# Minibinder variants against an Actinomycetes 8-oxo-dGTP diphosphatase

The target is 8-oxo-dGTP diphosphatase from Actinomycetes.

Target sequence: MGDLLHTADADGITKHVVGAVIPNTDGKVLLLHRTADDYLGGLWELPSGGVDEGETLTQALHREVAEETGLTVTEIGTYLGHFDYRSKSGKKTRQFNFTATTTHESDAVKLTEHDAHLWADHTEQEQVSSAVQTILATWRQEGA

Starting binder: SRELERRVRALNAELDRLSDEFYALGNNTGGRKALAARVRRMRAAAPSKVEKQIIYDFIYAHTH

Modelled complex:
């Protein structure tokens, strides 16, 4: 965990984001639909969000999953890698992605900032960005 | 195909220009919304899955 942040700092990253791959018992993965409120909204994404000042990656992941989905993370699993992008404010941003186990039934998802959710099968997982598709492919290979 | 490769190169060049425009607009919310509407139209009009994905990735990068 600390090594990831040190490496990000060395790479010039100024904004940190965490993303969660949350499988259910059927092997489907939770995706959230970003609302059209955002001027480029209407996209499917992982549960994800910014790391607050003073938070660890682990603390941010627990918080963001609970805030966005109402699910409680019980275990943070495998680090699946990162991808970089420039945020809408122009900051060089790194998203760190992990598997997460939650206390859940599928109908327990309670959205706050998104307008829909999907427990996505392999084909439905293609409805995300190329970067997220790569993370999901990594997850599928690790779980094999 | 060579035609797809040419279209992808042109698309990437246009998206680079649009990215510069996006950041230059700053907190001009109306300008950013107009640019976003244009990008959504570009995605809808894109003739291939590859081009649609490239534009999708552009949208994703500029919403976060």
């Amino acid at each position: 965990m600390g090594d990831l942040l040190h490496t990000a700092d060395a790479d010039g990253i100024t904004k940190h984001v965490v993303g969660a791959v949350i499988p259910n018992t059927d092997g489907k993965v939770l995706l959230l639909h970003r609302t059209a409120d955002d001027y480029l909204g209407g996209l499917w994404e992982l549960p994800s969000g910014g790391v607050d000042e003073g938070e660890t990656l682990t603390q941010a992941l627990h918080r963001e999953v609970a805030e966005e989905t109402g699910l409680t993370v019980t275990e943070i699993g495998t680090y699946l890698g990162h991808f970089d992008y420039r945020s809408k404010s122009g900051k060089k941003t790194r998203q760190f992605n992990f598997t997460a186990t939650t206390t859940h039934e599928s109908d327990a998802v309670k959205l706050t900032e998104h307008d829909a959710h999907l427990w996505a099968d392999h084909t439905e997982q293609e409805q995300v960005s190329s970067a997220v598709q790569t993370i999901l492919a990594t997850w599928r290979q690790e779980g094999a | 195909s060579r035609e797809l490769e040419r279209r992808v190169r042109a698309l990437n060049a246009e998206l680079d220009r649009l990215s510069d425009e996006f950041y230059a607009l700053g907190n001009n919310t109306g300008g950013r919304k107009a640019l976003a509407a244009r990008v959504r139209r570009m995605r809808a009009a894109a003739p291939s899955k590859v081009e649609k994905q490239i534009i999708y990735d552009f949208i994703y990068a500029h919403t976060h």

All structures and binding outcomes here come from computational prediction rather than measurement.

## The target's Tyr39 and Lys88 loops

The first design carries F22W in the binder's helix 1, where Phe22 rests against target Tyr39 and Lys88. Think of this mutation as neutral for predicted binding, leaving the start as the running best. Tryptophan keeps both contacts and adds a hydrogen bond to the Lys88 backbone, apparently to little benefit.

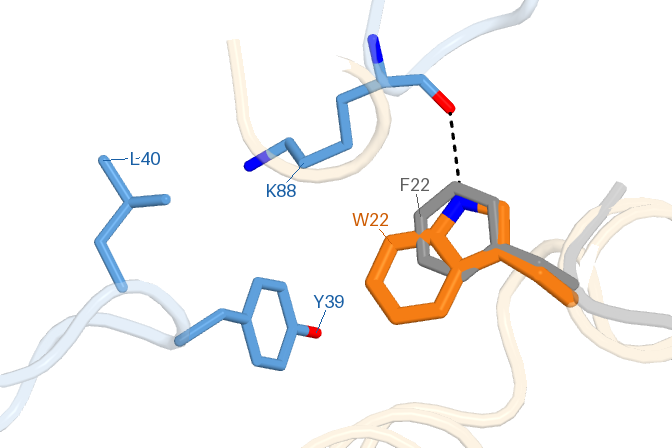
F22W near target Tyr39, Leu40 and Lys88, with the old side chain gray, the new one orange and target residues blue. Here and below, any dashes link polar atoms that lie close in one sampled model; the text follows the consensus of the predictions, so the two can differ.

In helix 2, A36L enlarges an alanine that touches target Tyr39 and Leu40. Once it is in the sequence, predicted affinity is higher, and this becomes the running best. Leucine only grazes Tyr39, and binder Phe22 loses touch with that ring, so the contacts don't explain the gain.

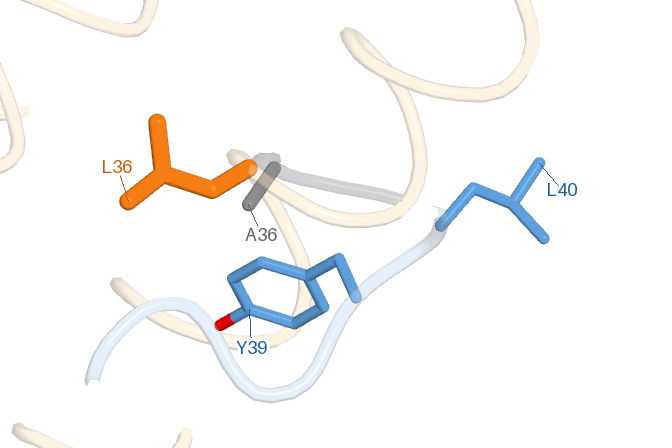
A36L beside target Tyr39 and Leu40.

## Around target Ser130 and Lys88

D57H replaces a helix 3 aspartate that lies against target Ser129 and Ser130, hydrogen-bonding to the latter's backbone and side chain. What follows is a severe impairment of predicted binding. The binder cannot be placed reliably, perhaps because a bulkier imidazole cannot reproduce the carboxylate's bonds.

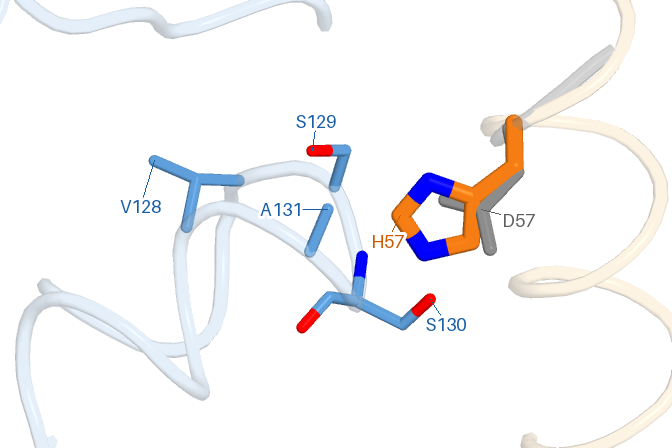
D57H overlaid on the earlier pose, near target Ser129 and Ser130.

F22I puts a branched aliphatic side chain where binder Phe22 meets target Lys88. For this variant, expected affinity falls far below the running best. No trustworthy complex emerges. Since tryptophan is tolerated, this position may need an aromatic face against the lysine's methylenes.

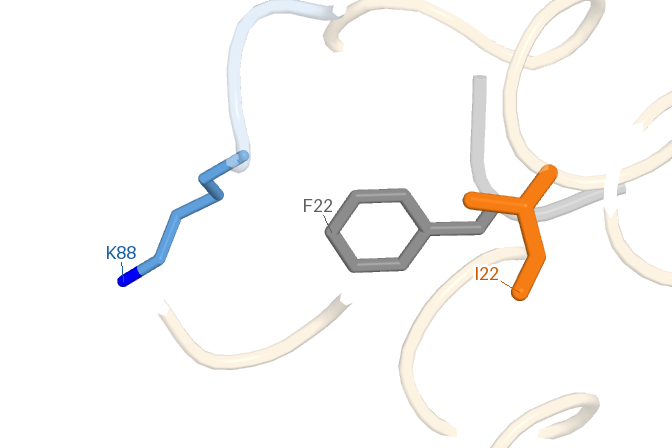
F22I beside target Lys88.

H62Q alters a helix 3 histidine that only brushes target Lys88. Think of it as a major downgrade to modelled binding. The binder's placement becomes uncertain, which so faint a contact does not account for.

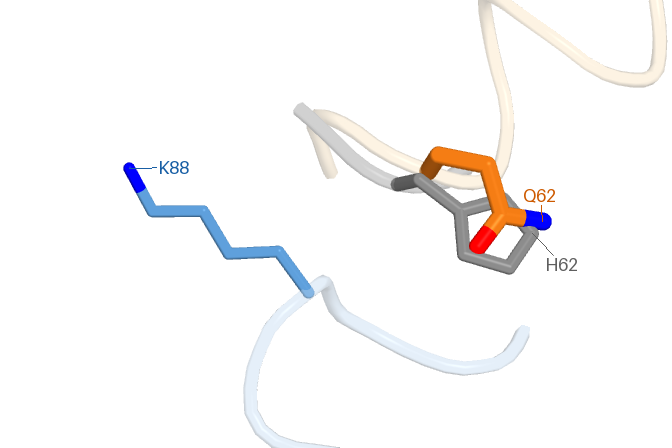
H62Q near target Lys88.

Y23D replaces a helix 1 tyrosine that hydrogen-bonds to the target backbone at Arg86 and Ser87 and leans on Arg86, Lys88 and Gly90. With aspartate there, predicted affinity is much lower. There is no dependable pose, and aspartate is probably too short to reach the strand or replace the ring's packing.

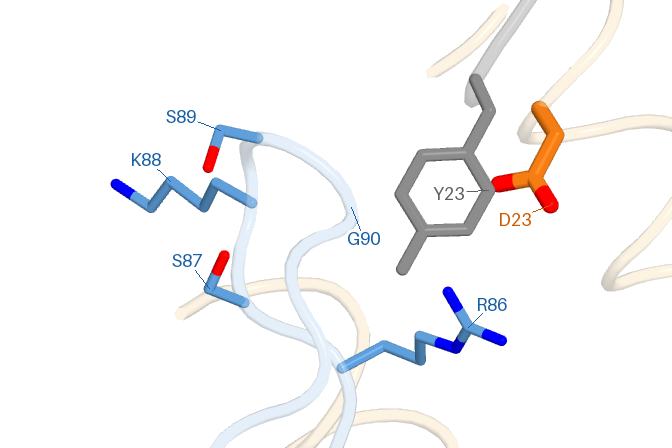
Y23D beside target Arg86 through Gly90.

## From target Leu43 and Tyr39 to Phe83

Y56F removes the hydroxyl from a helix 3 tyrosine that contacts target Leu43, Val128 and Ser129 and bonds to the backbones of Trp44 and Gln127. The predicted result is no net effect on binding, so the running best keeps tyrosine. Phenylalanine loses the hydrogen bonds but retains the packing and rests on Gln127, suggesting that the ring does most of the work.

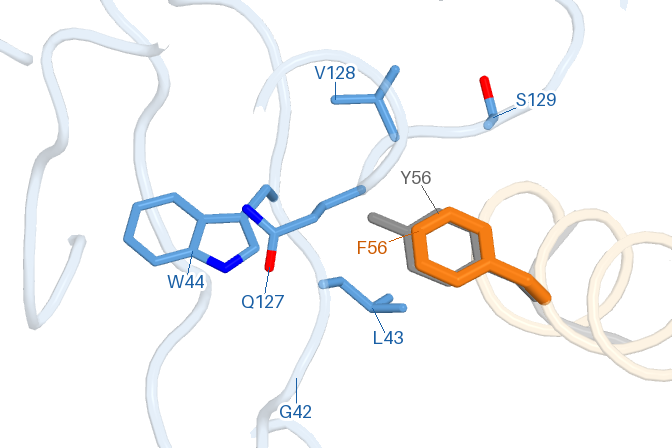
Y56F among target Leu43, Trp44 and Gln127 through Ser129.

R40A trims a helix 2 arginine that forms a salt bridge with target Asp37, lies over Tyr39 and Leu40, and bonds to the Leu40 backbone. Computed affinity rises, and the mutation joins A36L in the running best. Alanine merely skims Tyr39. Possibly the arginine's polar contacts do not repay the cost of ordering and desolvating it.

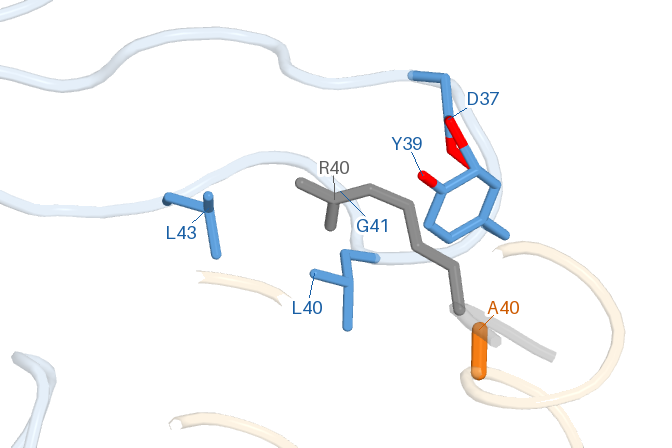
R40A facing target Asp37, Tyr39 and Leu40.

A61F enlarges a helix 3 alanine that scarcely reaches target Tyr85 through Lys88. Think of it as an upgrade to predicted binding, and it is carried forward. The ring settles against target Phe83, Tyr85 and Ser129, while binder Tyr60 gains a hydrogen bond to target Glu45. Covering that aromatic patch is the likely benefit.

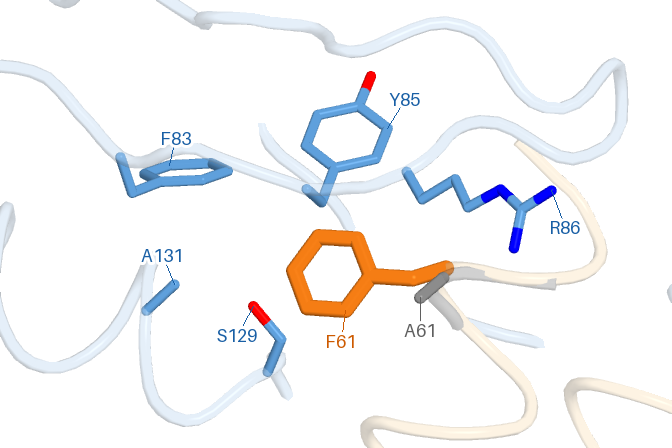
A61F near target Phe83, Tyr85 and Ser129.

## The target's Arg86 strand and the binder's helix 3

The next design pairs Y23Q, at the tyrosine bonded to the target's Arg86 and Ser87 backbone, with T63V, at a helix 3 threonine just touching target Leu43 and Lys88. Once both are in, expected affinity is far lower. No convincing pose forms. I suspect the lost ring, but the mutations are not tested separately.

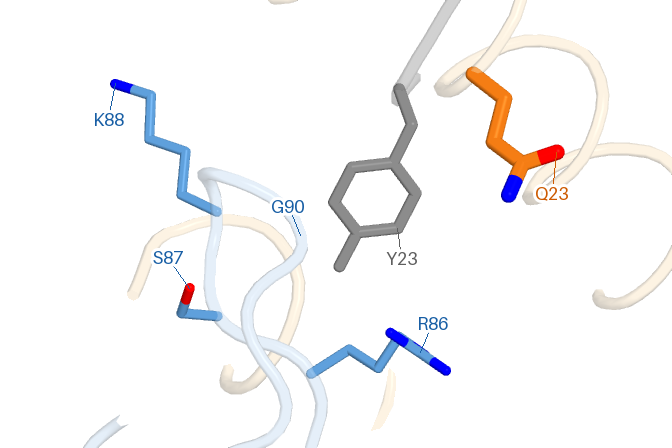
Y23Q near target Arg86, Ser87 and Lys88.

The binder is changed by D57L, at the aspartate that touches target Ser129 and bonds to Ser130. Predicted binding is badly impaired, and the binding mode is unresolved. Leucine has roughly aspartate's shape but its side chain cannot accept hydrogen bonds, which points to a need for polarity.

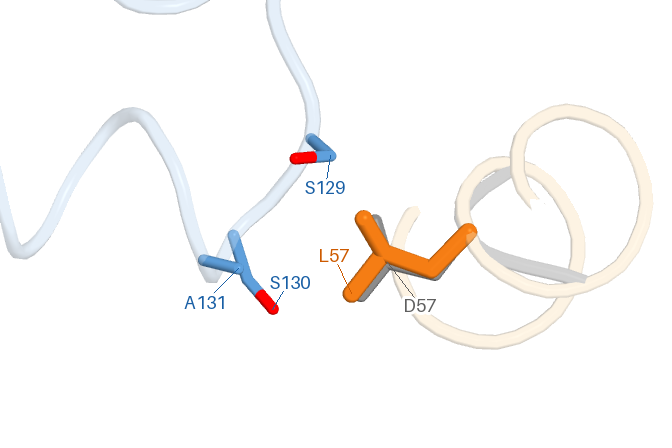
D57L overlaid on the earlier pose, beside target Ser129 through Ala131.

Y60E replaces the helix 3 tyrosine that sits against target Leu43, Glu45 and Ser129 and bonds to Glu45. For this variant, modelled affinity drops steeply, with no reliable placement. It plausibly suffers both from losing the ring and from bringing a negative charge toward Glu45.

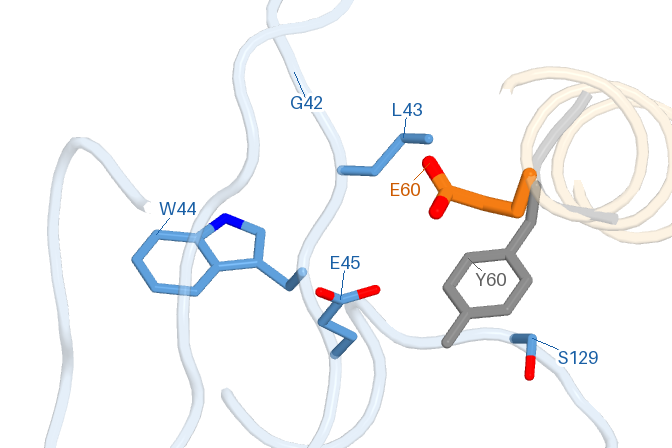
Y60E overlaid on the earlier pose, near target Leu43, Glu45 and Ser129.

Y56T shortens the tyrosine spanning target Leu43, Val128 and Ser129. Think of this as a downgrade to predicted binding. Threonine reaches only Leu43. Binder Ile59 shifts from target Leu40 to Leu43, and binder Tyr60 loses its bond to target Glu45. Given the neutral Y56F, the missing ring probably matters more than the missing backbone bonds.

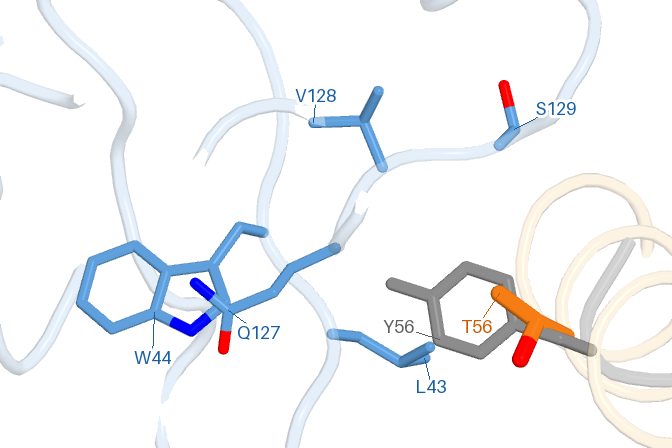
Y56T near target Leu43, Val128 and Ser129.

D57Q swaps the aspartate bonded to target Ser130 for a longer, neutral amide. Once it is in the sequence, computed affinity is much lower, and no credible complex forms. Taken with histidine and leucine, this suggests that polarity alone is insufficient and the site prefers a short carboxylate.

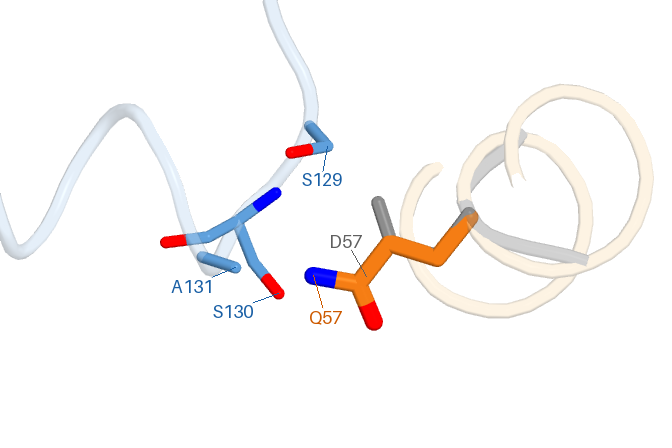
D57Q overlaid on the earlier pose, near target Ser129 and Ser130.

## Around target Tyr39 and Tyr85

A40R restores arginine where binder Ala40 now rests on target Tyr39. What follows is weaker predicted binding, so alanine stays. Arginine contacts target Leu40 and Gly41, while binder Lys49 loses its salt bridge to target Glu126 and binder Tyr60 its bond to target Glu45. The long side chain may shift how the whole binder sits.

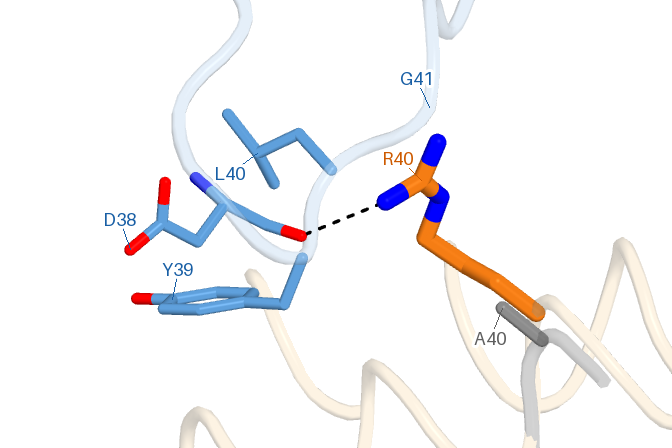
A40R beside target Tyr39, Leu40 and Gly41.

Y23E and L36I together alter the tyrosine on the target's Arg86 strand and the leucine now against target Tyr39. Expected affinity falls sharply relative to the running best, and the pose is uncertain. Neither mutation is isolated, though every design lacking binder Tyr23 fares similarly.

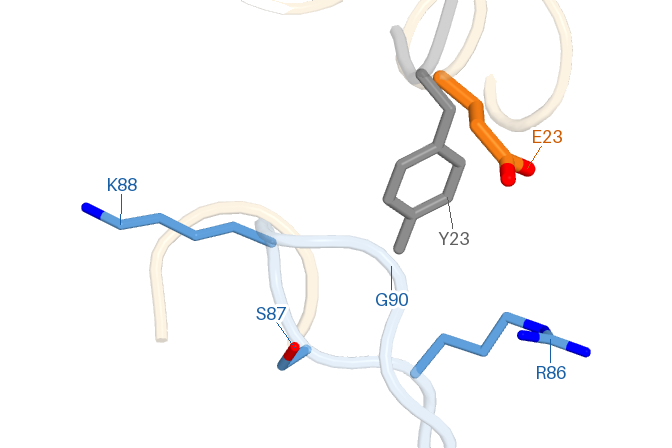
Y23E near target Arg86, Ser87 and Lys88.

K49M and F61S replace the helix 3 lysine paired with target Glu126 and the ring covering target Phe83, Tyr85 and Ser129. Think of the pair as a downgrade to modelled binding. Methionine finds no lasting contact, serine bonds to the target's Arg86 backbone, and binder Tyr60 again loses its hydrogen bond. The lost salt bridge, the lost packing or both could be responsible.

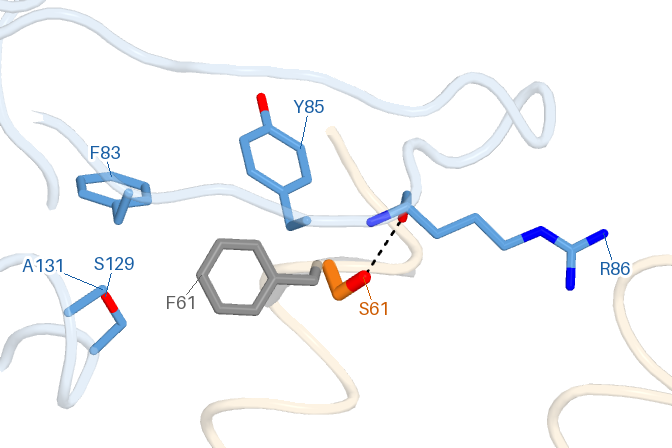
F61S beside target Phe83, Tyr85 and Arg86.

K33D and H64T change a helix 2 lysine touching target Asp37 and the C-terminal histidine bonded to target Glu45. With both in place, predicted affinity is higher, giving a new running best. The aspartate hydrogen-bonds to target Tyr39. The threonine bonds to target Arg34, touches Tyr85 and pairs backbone to backbone with Lys88, although binder Tyr60 leaves target Ser129. Either set of new contacts could supply the gain.

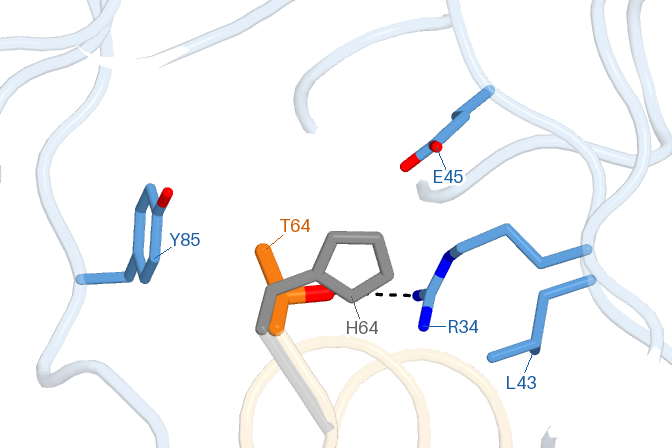
H64T among target Arg34, Glu45 and Tyr85.

The binder is changed by H62D, at the histidine that grazes target Lys88. A large loss of predicted binding follows. Aspartate grazes Lys88 too, while target Tyr39 trades contact with binder Ala37 for binder Thr63. These small shifts leave the size of the loss unexplained.

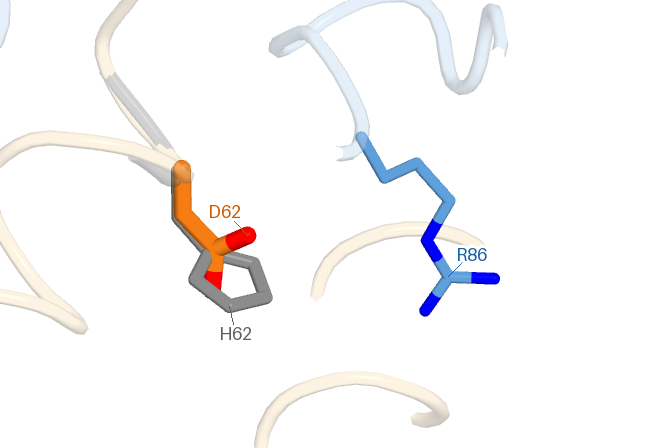
H62D near target Arg86.

## The whole interface

The best design overall combines K33D, A36L, R40A, A61F and H64T. It is predicted to bind far better than the start, with a confidently modelled interface.

Its sequence is: SRELERRVRALNAELDRLSDEFYALGNNTGGRDALLARVARMRAAAPSKVEKQIIYDFIYFHTT

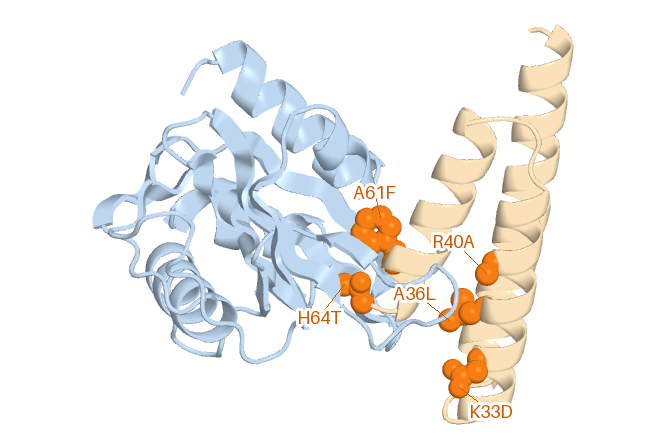
The final complex, with the target pale blue, the binder pale orange and side chains that differ from the start as orange spheres.

The predictions favor a binder whose helix 3 offers a short carboxylate at 57 to target Ser130, surrounded by aromatic rings: tyrosine or phenylalanine at 56 against target Leu43 and Val128, tyrosine at 60 toward target Glu45, and phenylalanine at 61 over target Phe83 and Tyr85. On helix 1 they favor Tyr23 along the target's Arg86 strand and an aromatic residue at 22 against target Lys88.

Facing target Tyr39, leucine is preferred at 36 and alanine at 40. Binder Asp33 and Thr64 are supported only as a pair, and the Lys49 salt bridge is never tested alone. The predictions argue against removing the aromatic rings, replacing Asp57, restoring Arg40, or exchanging His62 for glutamine or aspartate, however little that histidine touches the target.